# Redesigning a minibinder's contact surface on a bacterial phosphatase

Our target today is a bacterial phosphatase, and our binder is a 78-residue minibinder built mostly from strands.

Target sequence: MTELFTLIFDVDGTLANTERDGHRVAFNQAFAEAGLDWEWSVSFYEELLEVSGGKERINFYISRYQPELKSSISLQDLIYNLHATKTKYYQRLLATGTIPLRLGVKRLLAEARNQKIRLAIATTSTLENVTALLENTLGKESLSWFEIIAAGDIVPEKKPAPDVYYYVLEK

Starting binder sequence: EVIIIISNDDDGDDDGDAIRITVLVRDPDTGRWRRRTLNVPSIEELSISLEVDDDDDEYRLRLYENGEVIYEVTIKKR

Co-folded model of the target and the binder:
């Protein structure tokens, strides 16, 4: 194992397309559970990605595409409930291995391991979510492939944007 | 020392498949890092090789895009 070479991976958009294959799917499941006939397609969701935040995306969608929505509860409570349900389904998608790795990820990891290149992960995602993705796509042993998994919930965020990368470099 | 950071390149509207590769090479004499940024269309096209030359006491790292070298660095084992 050579100490001179380290490969550091981001997760979201890099190891897996979590917006397209995870969050979008989970939103649609939340809508269906709530009895709504809303469905966000891949191409439509790309428009929604311009809005930052899951609750904000629901609010934007209602304001622009569902202005006549009637609800027995306040709009804010509806949005909160839909987002909570989406979070539940997203975690279920991770736990069942339903979110696939991007093509080539498994091969590149194998190439690096075969050549004794050190591996690490640096991500703003929580450790729980990263662990679930890895275990359910690559197996439990994959957690040991990485010398460091620097997730957002275990690395202090600082004013400089790349705090997660500095944490990995220090280790 | 060489650190290669693989992340999503968000400067294009190409479905988020594009990958940014940031290569950091540390000068062992000064401790300063040199930075090089590369872009590839996807991880599927990216490959990595590490050669060890014990006769010259060197490591040679190459990055490939579809079998063509897009980056190469040689560093001393010390």
């Amino acid at each position: 194992m050579t100490e001179l070479f380290t490969l550091i991976f981001d997760v979201d958009g890099t190891l897996a397309n979590t917006e397209r294959d995870g969050h979008r799917v989970a939103f649609n499941q939340a809508f269906a559970e709530a009895g709504l006939d809303w469905e966000w397609s891949v191409s439509f969701y790309e428009e929604l990605l311009e809005v930052s935040g899951g609750k904000e995306r629901i609010n934007f969608y209602i304001s622009r595409y569902q202005p006549e929505l009637k609800s027995s509860i306040s709009l804010q409570d509806l949005i909160y409930n839909l987002h909570a349900t989406k979070t539940k389904y997203y975690q279920r998608l991770l736990a069942t291995g339903t979110i696939p790795l991007r093509l080539g990820v498994k091969r590149l990891l194998a190439e690096a391991r075969n050549q004794k290149i050190r591996l690490a992960i640096a991500t703003t995602s929580t450790l729980e979510n990263v662990t679930a993705l890895l275990e359910n796509t690559l197996g439990k042993e994959s957690l040991s492939w990485f010398e460091i998994i620097a997730a957002g919930d275990i690395v202090p965020e600082k004013k400089p944007a790349p705090d997660v990368y500095y944490y990995v470099l220090e280790k | 020392e060489v650190i290669i950071i693989i992340s999503n390149d968000d400067d294009g509207d190409d479905d988020g498949d594009a990958i940014r590769i940031t290569v950091l090479v540390r000068d062992p004499d000064t401790g300063r890092w040199r930075r090089r940024t590369l872009n590839v269309p996807s991880i599927e096209e990216l490959s990595i090789s590490l050669e060890v030359d014990d006769d010259d006491d060197e490591y040679r790292l190459r990055l490939y895009e579809n079998g063509e070298v897009i980056y190469e660095v040689t560093i001393k084992k010390r």

## The site

Everything here is computed, not measured: the structures are models, and each verdict on binding reflects how a structure prediction model scores that variant's interface.

The target stretch D10 to T14 matches the well-known DxDGT motif of the haloacid dehalogenase family, so the site lies beside an acidic catalytic loop. Three target features matter: the strand F5 to F9, the helix residues V105 to Q115, and the loop residues R102 to G104.

In the starting model, the binder's first strand, V2 to I6, runs along the target strand and pairs with it backbone to backbone. Its side chains meet target residues such as L7, I8, F9 and Y165. The binder's strand 4, L46 to L50, lies over the helix, meeting L108, E111, Q115 and nearby I117. D17 forms a salt bridge with the target's R102, while Y59, L61 and I75 gather around L4 and F5.

Each variant is compared with the template, meaning the best design so far.

## S7L + L46F

The first variant carries S7L, in strand 1, and L46F, in strand 4. It is less likely to bind, by the model, so the starting design stays as the template.

S7 begins with only light contact to the target's D10, T14 and Y165. As leucine, residue 7 takes over the contacts with L7 and F9 that belong to I6, and the first strand's pairing shifts along the target. The likely reason is that a greasy side chain here competes for the greasy surface I6 normally covers. F46 keeps L46's contacts with R107 and L108, so nothing visible counts against it, though the pair can't be separated.

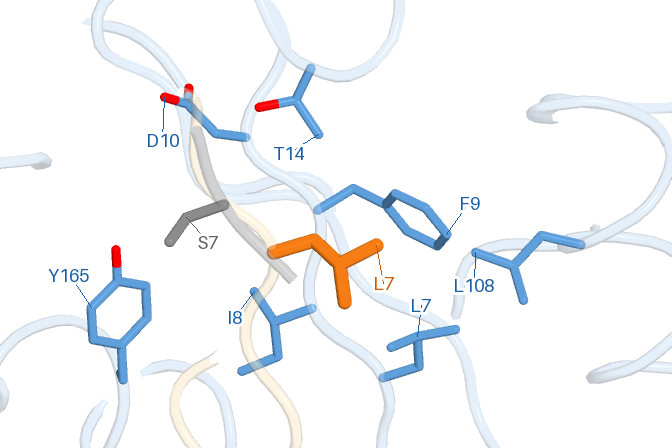
Close-up of S7L, with the old side chain gray, the new one orange and target residues L7, I8, F9, D10, T14, L108 and Y165 blue. Here and below, any dashes link polar atoms that lie close in one sampled model; the text follows the consensus of the predictions, so the two can differ.

## E1V + I19M

Next come E1V, at the binder's tip, and I19M, in strand 2. The prediction hardly moves, and the template is unchanged.

E1 rests on the target's L4, and V1 keeps only a faint touch there. I19 and its replacement M19 both lie against T14. Swapping one flexible greasy side chain for a branched one of similar size probably costs little at this spot.

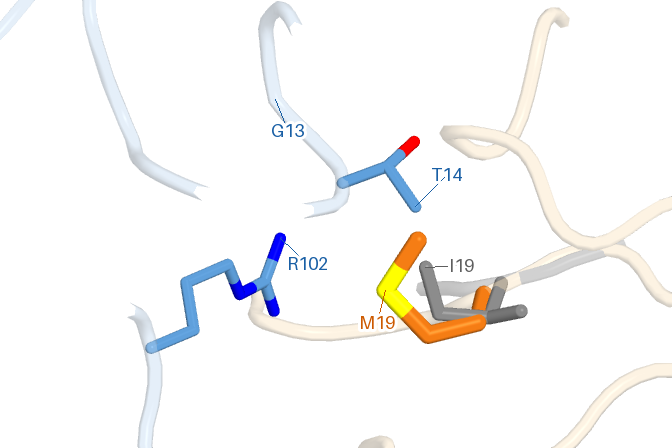
Close-up of I19M beside target residues G13, T14 and R102.

## D15E + L50Q

This variant joins D15E, in a loop, to L50Q, in strand 4. It comes out behind in the prediction, and the template stays.

Neither acid at position 15 has a steady target contact. L50, by contrast, sits among the target's F5, Q115 and I117. Q50 gains hydrogen bonds to T2 and to the backbone of Q115, yet these don't rescue the score. A plausible reading is that a polar amide pays a price for sitting beside F5 and I117. Contacts from E1 and L46 also disappear.

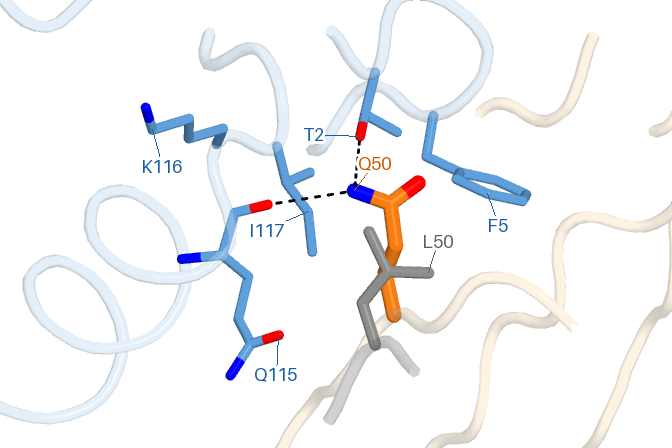
Close-up of L50Q beside target residues T2, F5, Q115, K116 and I117.

## I4V + L50F

Here I4V, in strand 1, is paired with L50F. Predicted affinity is lower again, and the template holds.

V4 keeps the backbone pairing with T6 and I8 and still touches L7. F50 keeps all of L50's contacts, with F5, Q115 and I117. What goes missing is nearby: L46 leaves L108, and I48 leaves I117. Perhaps the bulkier ring crowds its neighbors, but the mutations at 4 and 50 arrive together, so that remains a guess.

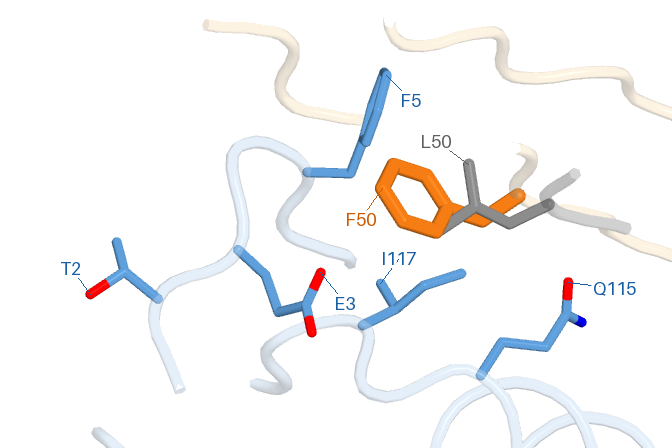
Close-up of L50F beside target residues T2, E3, F5, Q115 and I117.

## S7E + E44A

Now S7E, in strand 1, meets E44A, in the loop before strand 4. The model predicts a gain, and both mutations are carried forward into a new template.

E7 makes a hydrogen bond to the target's Y165, where S7 had only a loose touch. That polar contact may help. At position 44, alanine keeps everything glutamate had: backbone bonds with L103 and R107, and contact with L103's side. The long acidic side chain was evidently not needed for those contacts. We can't say how the gain divides between the two.

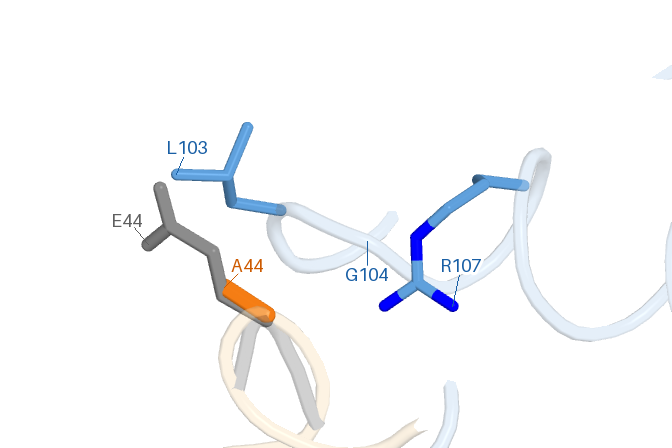
Close-up of E44A beside target residues L103, G104 and R107.

## D15N + I75E

On the new template we try D15N, in the loop, and I75E, in strand 6 near the edge of the interface. This variant is more likely to bind, by the model, so the template now carries E7, A44, N15 and E75.

D15 hovers near the target's E46, a residue of like charge, while N15 is neutral and lightly touches N17. Easing that repulsion could contribute. E75 still lies against F5, as I75 did, so the contacts don't show why a charged residue would do well there. Again, the credit is shared.

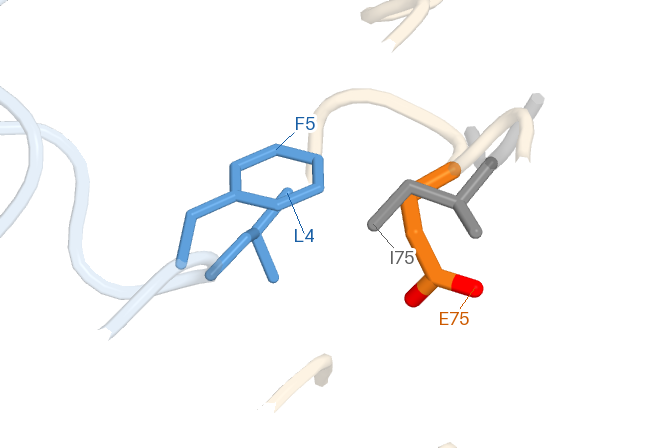
Close-up of I75E beside target residues L4 and F5.

## N8K + L61F

The next variant has N8K, at the end of strand 1, and L61F, in strand 5. The model calls it level with the template, which is kept.

N8's side chain bonds to the backbone of the target's G13, and K8 gives that up. Lysine still rests on G13, and the backbone bond to T14 survives. F61 stays on F5, as L61 did, one greasy side chain for another. Several contacts from D17, L46 and I48 reshuffle, without a visible net effect on the prediction.

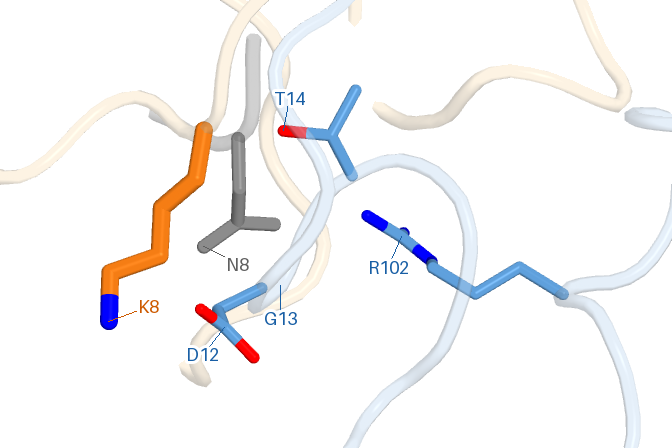
Close-up of N8K, tried with L61F, beside target residues D12, G13, T14 and R102.

## N8K + E58T

N8K returns, now with E58T in strand 5. Once more there is no real predicted change, and the template stands.

The pattern at position 8 repeats: the side-chain bond to G13 goes, while the contact with G13 and the backbone bond to T14 remain. Position 58 has no steady target contact with either residue, so little is expected of it at the interface.

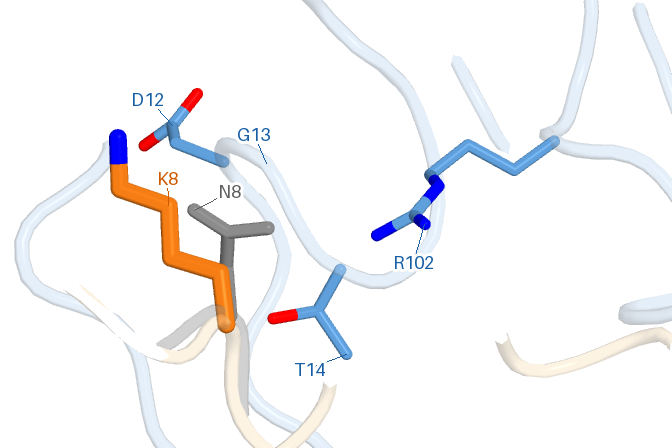
Close-up of N8K, tried with E58T, beside target residues D12, G13, T14 and R102.

## L46A + S47N

Two neighbors in strand 4 change together: L46A and S47N. Predicted affinity stays about where it was, and the template is not replaced.

That is surprising, because much is lost. A46 has no steady contact, where L46 met L108 and its backbone bonded to R107. N47 drops S47's hydrogen bond to E111, and D17's salt bridge with R102 breaks. In exchange, I48's backbone bonds to R107, I19 reaches R102, and L50 reaches L7. These new contacts may compensate for the old ones.

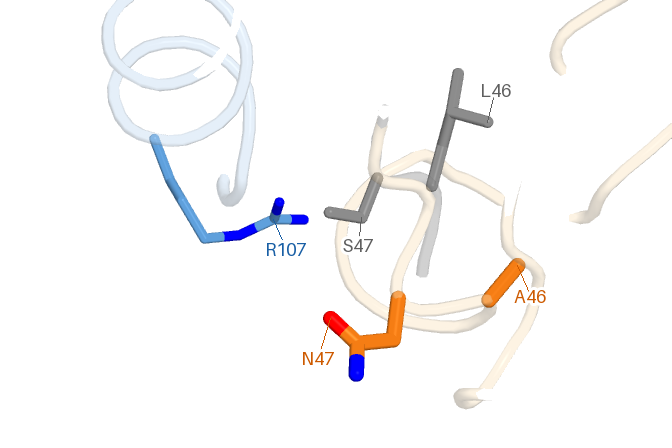
Close-up of S47N and L46A, with the old binder laid onto the new pose, beside target residue R107.

## E7D + E45V

Here E7D shortens the acid in strand 1, and E45V changes a loop residue. The outcome is a tie, by the model, and the template keeps E7 and E45.

In the current template, E7 sits close to the target's D10, a like charge, and its bond to Y165 is no longer seen. D7 rests against D10 as well. Since both side chains carry the same charge, a similar result is unsurprising. Position 45 has no steady target contact before or after.

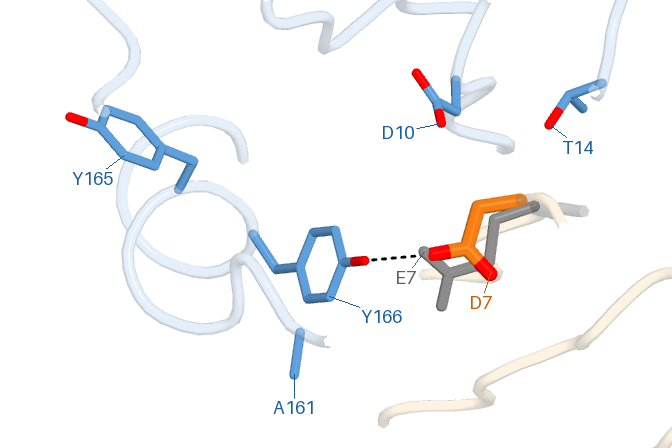
Close-up of E7D beside target residues D10, T14, A161, Y165 and Y166.

## S47N + K76L

S47N comes back, this time with K76L in strand 6. The model sees nothing to separate this variant from the template, which remains.

N47 now keeps the hydrogen bond to the target's E111 and also rests against it. Both side chains are small and polar, which fits the even result. At position 76, lysine and leucine alike only graze L4. L46 loses its contact with L108, at no clear predicted cost.

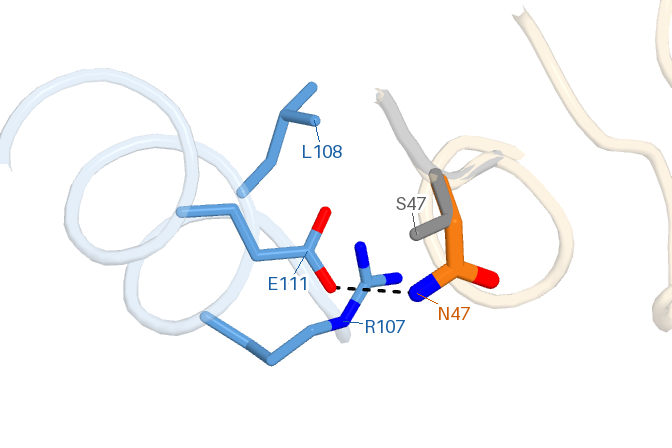
Close-up of S47N beside target residues R107, L108 and E111.

## I6L + D14K

This variant combines I6L, in the middle of the strand 1 contact, with D14K in a loop. It matches the template in the prediction and is not carried forward.

I6 lies against the target's L7 and F9 and pairs through its backbone with I8 and D10. L6 keeps all of this, as might be expected from a greasy side chain of equal size. D14 has no steady contact, and K14 only lightly touches N17 and L49.

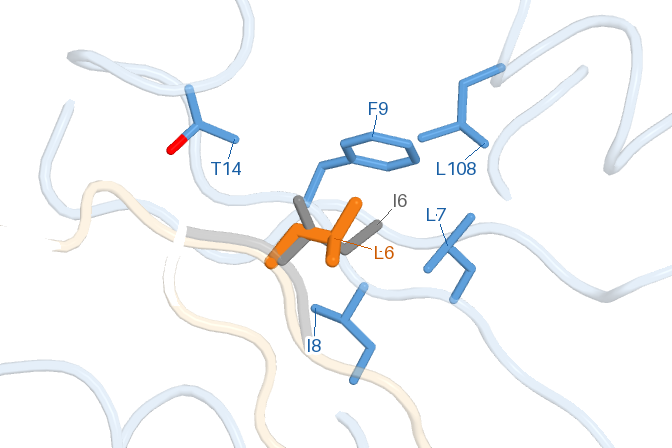
Close-up of I6L beside target residues L7, I8, F9, T14 and L108.

## N8K + Y71F

N8K appears with a third partner, Y71F in strand 6. The prediction is flat, and the template stays.

K8 again loses the side-chain bond to G13 while keeping its other contacts with G13 and T14. Y71 and F71 both lack a steady target contact. Across three different partners, then, N8K brings no visible predicted change.

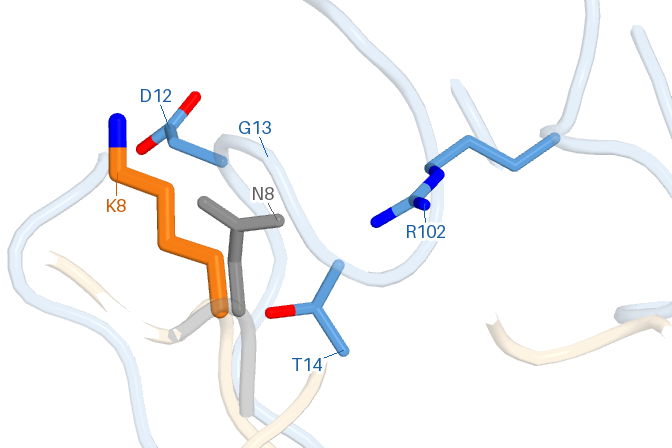
Close-up of N8K, tried with Y71F, beside target residues D12, G13, T14 and R102.

## A44S + Y59E

Next are A44S, in the loop, and Y59E, in strand 5. The variant is about as likely to bind as the template, by the model, so the template is kept.

S44 loses the backbone pairing with L103 but still touches it and keeps the backbone bond to R107. Y59 covers T2, L4 and F5. E59 still meets L4 and F5, and now forms a hydrogen bond to T2. That polar bond may offset the loss of the aromatic ring.

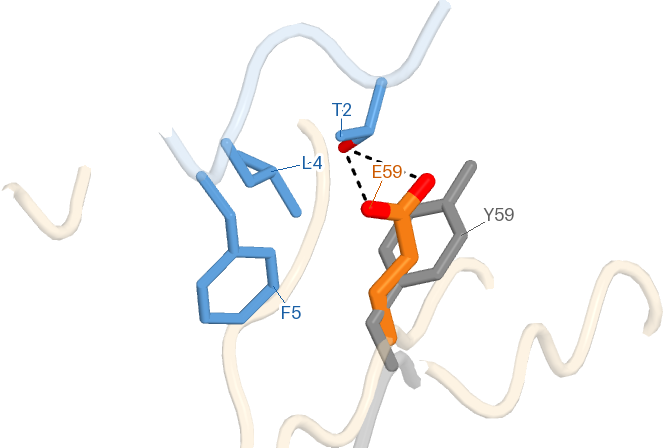
Close-up of Y59E beside target residues T2, L4 and F5.

## I6N + L24Y

Back to strand 1 with I6N, joined by L24Y in strand 2. The predicted loss is large, and the template is untouched.

N6 keeps the backbone pairing with I8 and D10 and still meets F9, but its contact with L7 is gone. A polar side chain is a poor match for this greasy patch, which likely explains much of the drop. L24Y touches nothing on the target in either form, though an effect on the binder's own fold can't be excluded.

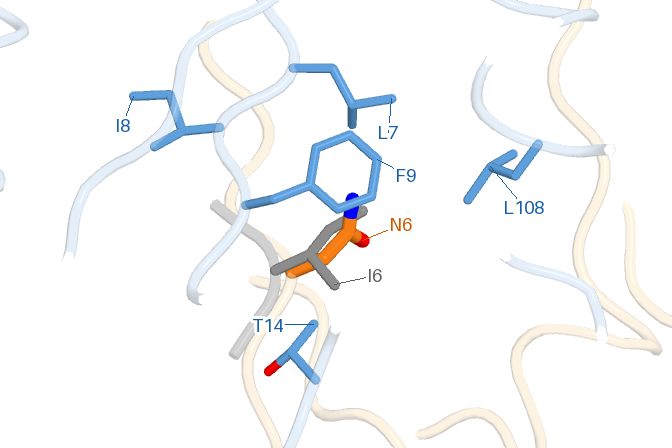
Close-up of I6N beside target residues L7, I8, F9, T14 and L108.

## D17P + I48A

This variant has D17P, in a loop, and I48A, in strand 4. It falls behind the template, by the model, and is dropped.

P17 keeps a backbone bond to the target's R102 but, having no charge, loses the salt bridge. A48 keeps its backbone bonds to E111 and Q115, yet is too small to hold I48's contacts with L108 and I117. Either loss could matter, and the prediction doesn't separate them.

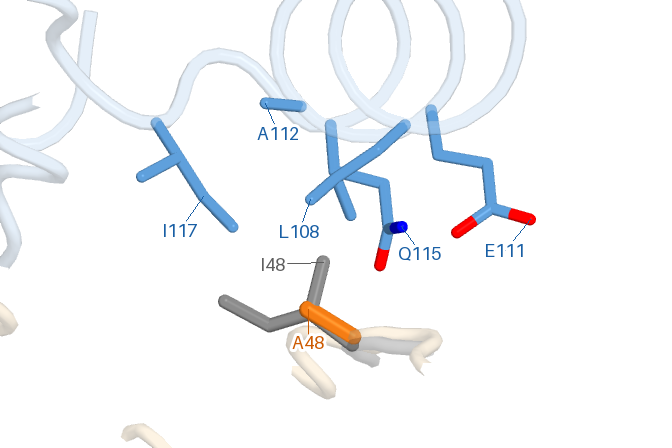
Close-up of I48A beside target residues L108, E111, A112, Q115 and I117.

## E1L + I6Y

Finally, E1L at the tip joins I6Y in strand 1. Predicted affinity is far lower, and the template is retained.

On paper the contacts look richer: L1 meets L4 and L169, and Y6 keeps I6's contacts while adding L108. So the contact list doesn't explain the drop. One possible reason is that tyrosine is too bulky for the space isoleucine fills. L46 also loses L108, but that happens in level variants too.

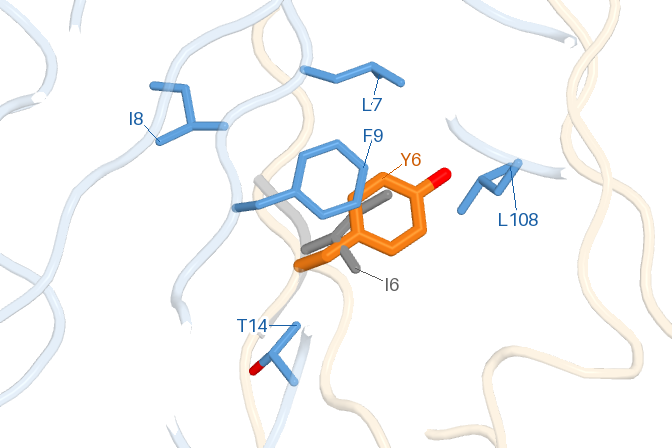
Close-up of I6Y beside target residues L7, I8, F9, T14 and L108.

## The final design

The best design overall is the template carrying S7E, E44A, D15N and I75E. It is predicted to bind better than the starting design.

Final binder sequence: EVIIIIENDDDGDDNGDAIRITVLVRDPDTGRWRRRTLNVPSIAELSISLEVDDDDDEYRLRLYENGEVIYEVTEKKR

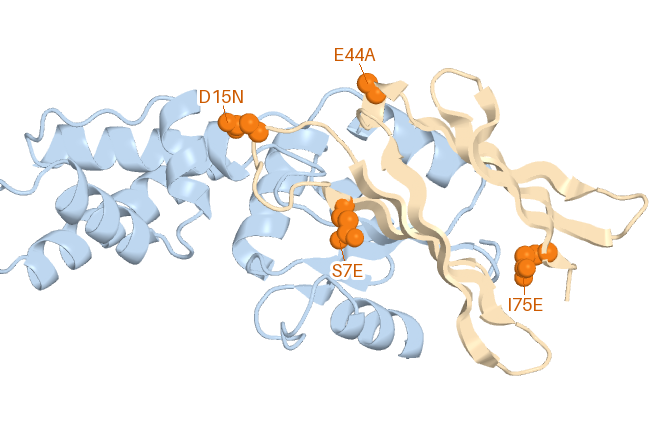
The whole final complex, target pale blue and binder pale orange, with the side chains that differ from the start as orange spheres.

## What this target wants from a binder

The predictions favor a first strand that pairs with the target's edge strand and places a greasy, medium-sized side chain at position 6, against L7 and F9. Isoleucine and leucine come out level there, while the variants with asparagine or tyrosine fall far behind, each with a partner mutation.

Next door, position 7 seems better polar or acidic than greasy. Glutamate arrives in a gaining pair, aspartate matches it, and leucine comes with a shifted strand and a predicted loss.

Over the helix, the predictions favor leucine at 50, since both glutamine and phenylalanine appear in losing pairs. They also lean toward a full-sized greasy residue at 48, though the alanine tested there came with the loss of D17's charge. Position 46 is less clear: alanine is tolerated beside S47N, while phenylalanine sits in a losing pair.

Other places are forgiving. Position 8 accepts asparagine or lysine, 47 accepts serine or asparagine, and 44 does well with a small residue. Near L4 and F5, glutamate is tolerated at 59 and is part of a gaining pair at 75, so that edge needn't be wholly greasy.

What to avoid, then, is a polar or oversized side chain at position 6, a greasy one at 7, and careless trimming at 48. A longer contact list is no guarantee either: I6Y + E1L adds contacts and still drops sharply in the prediction.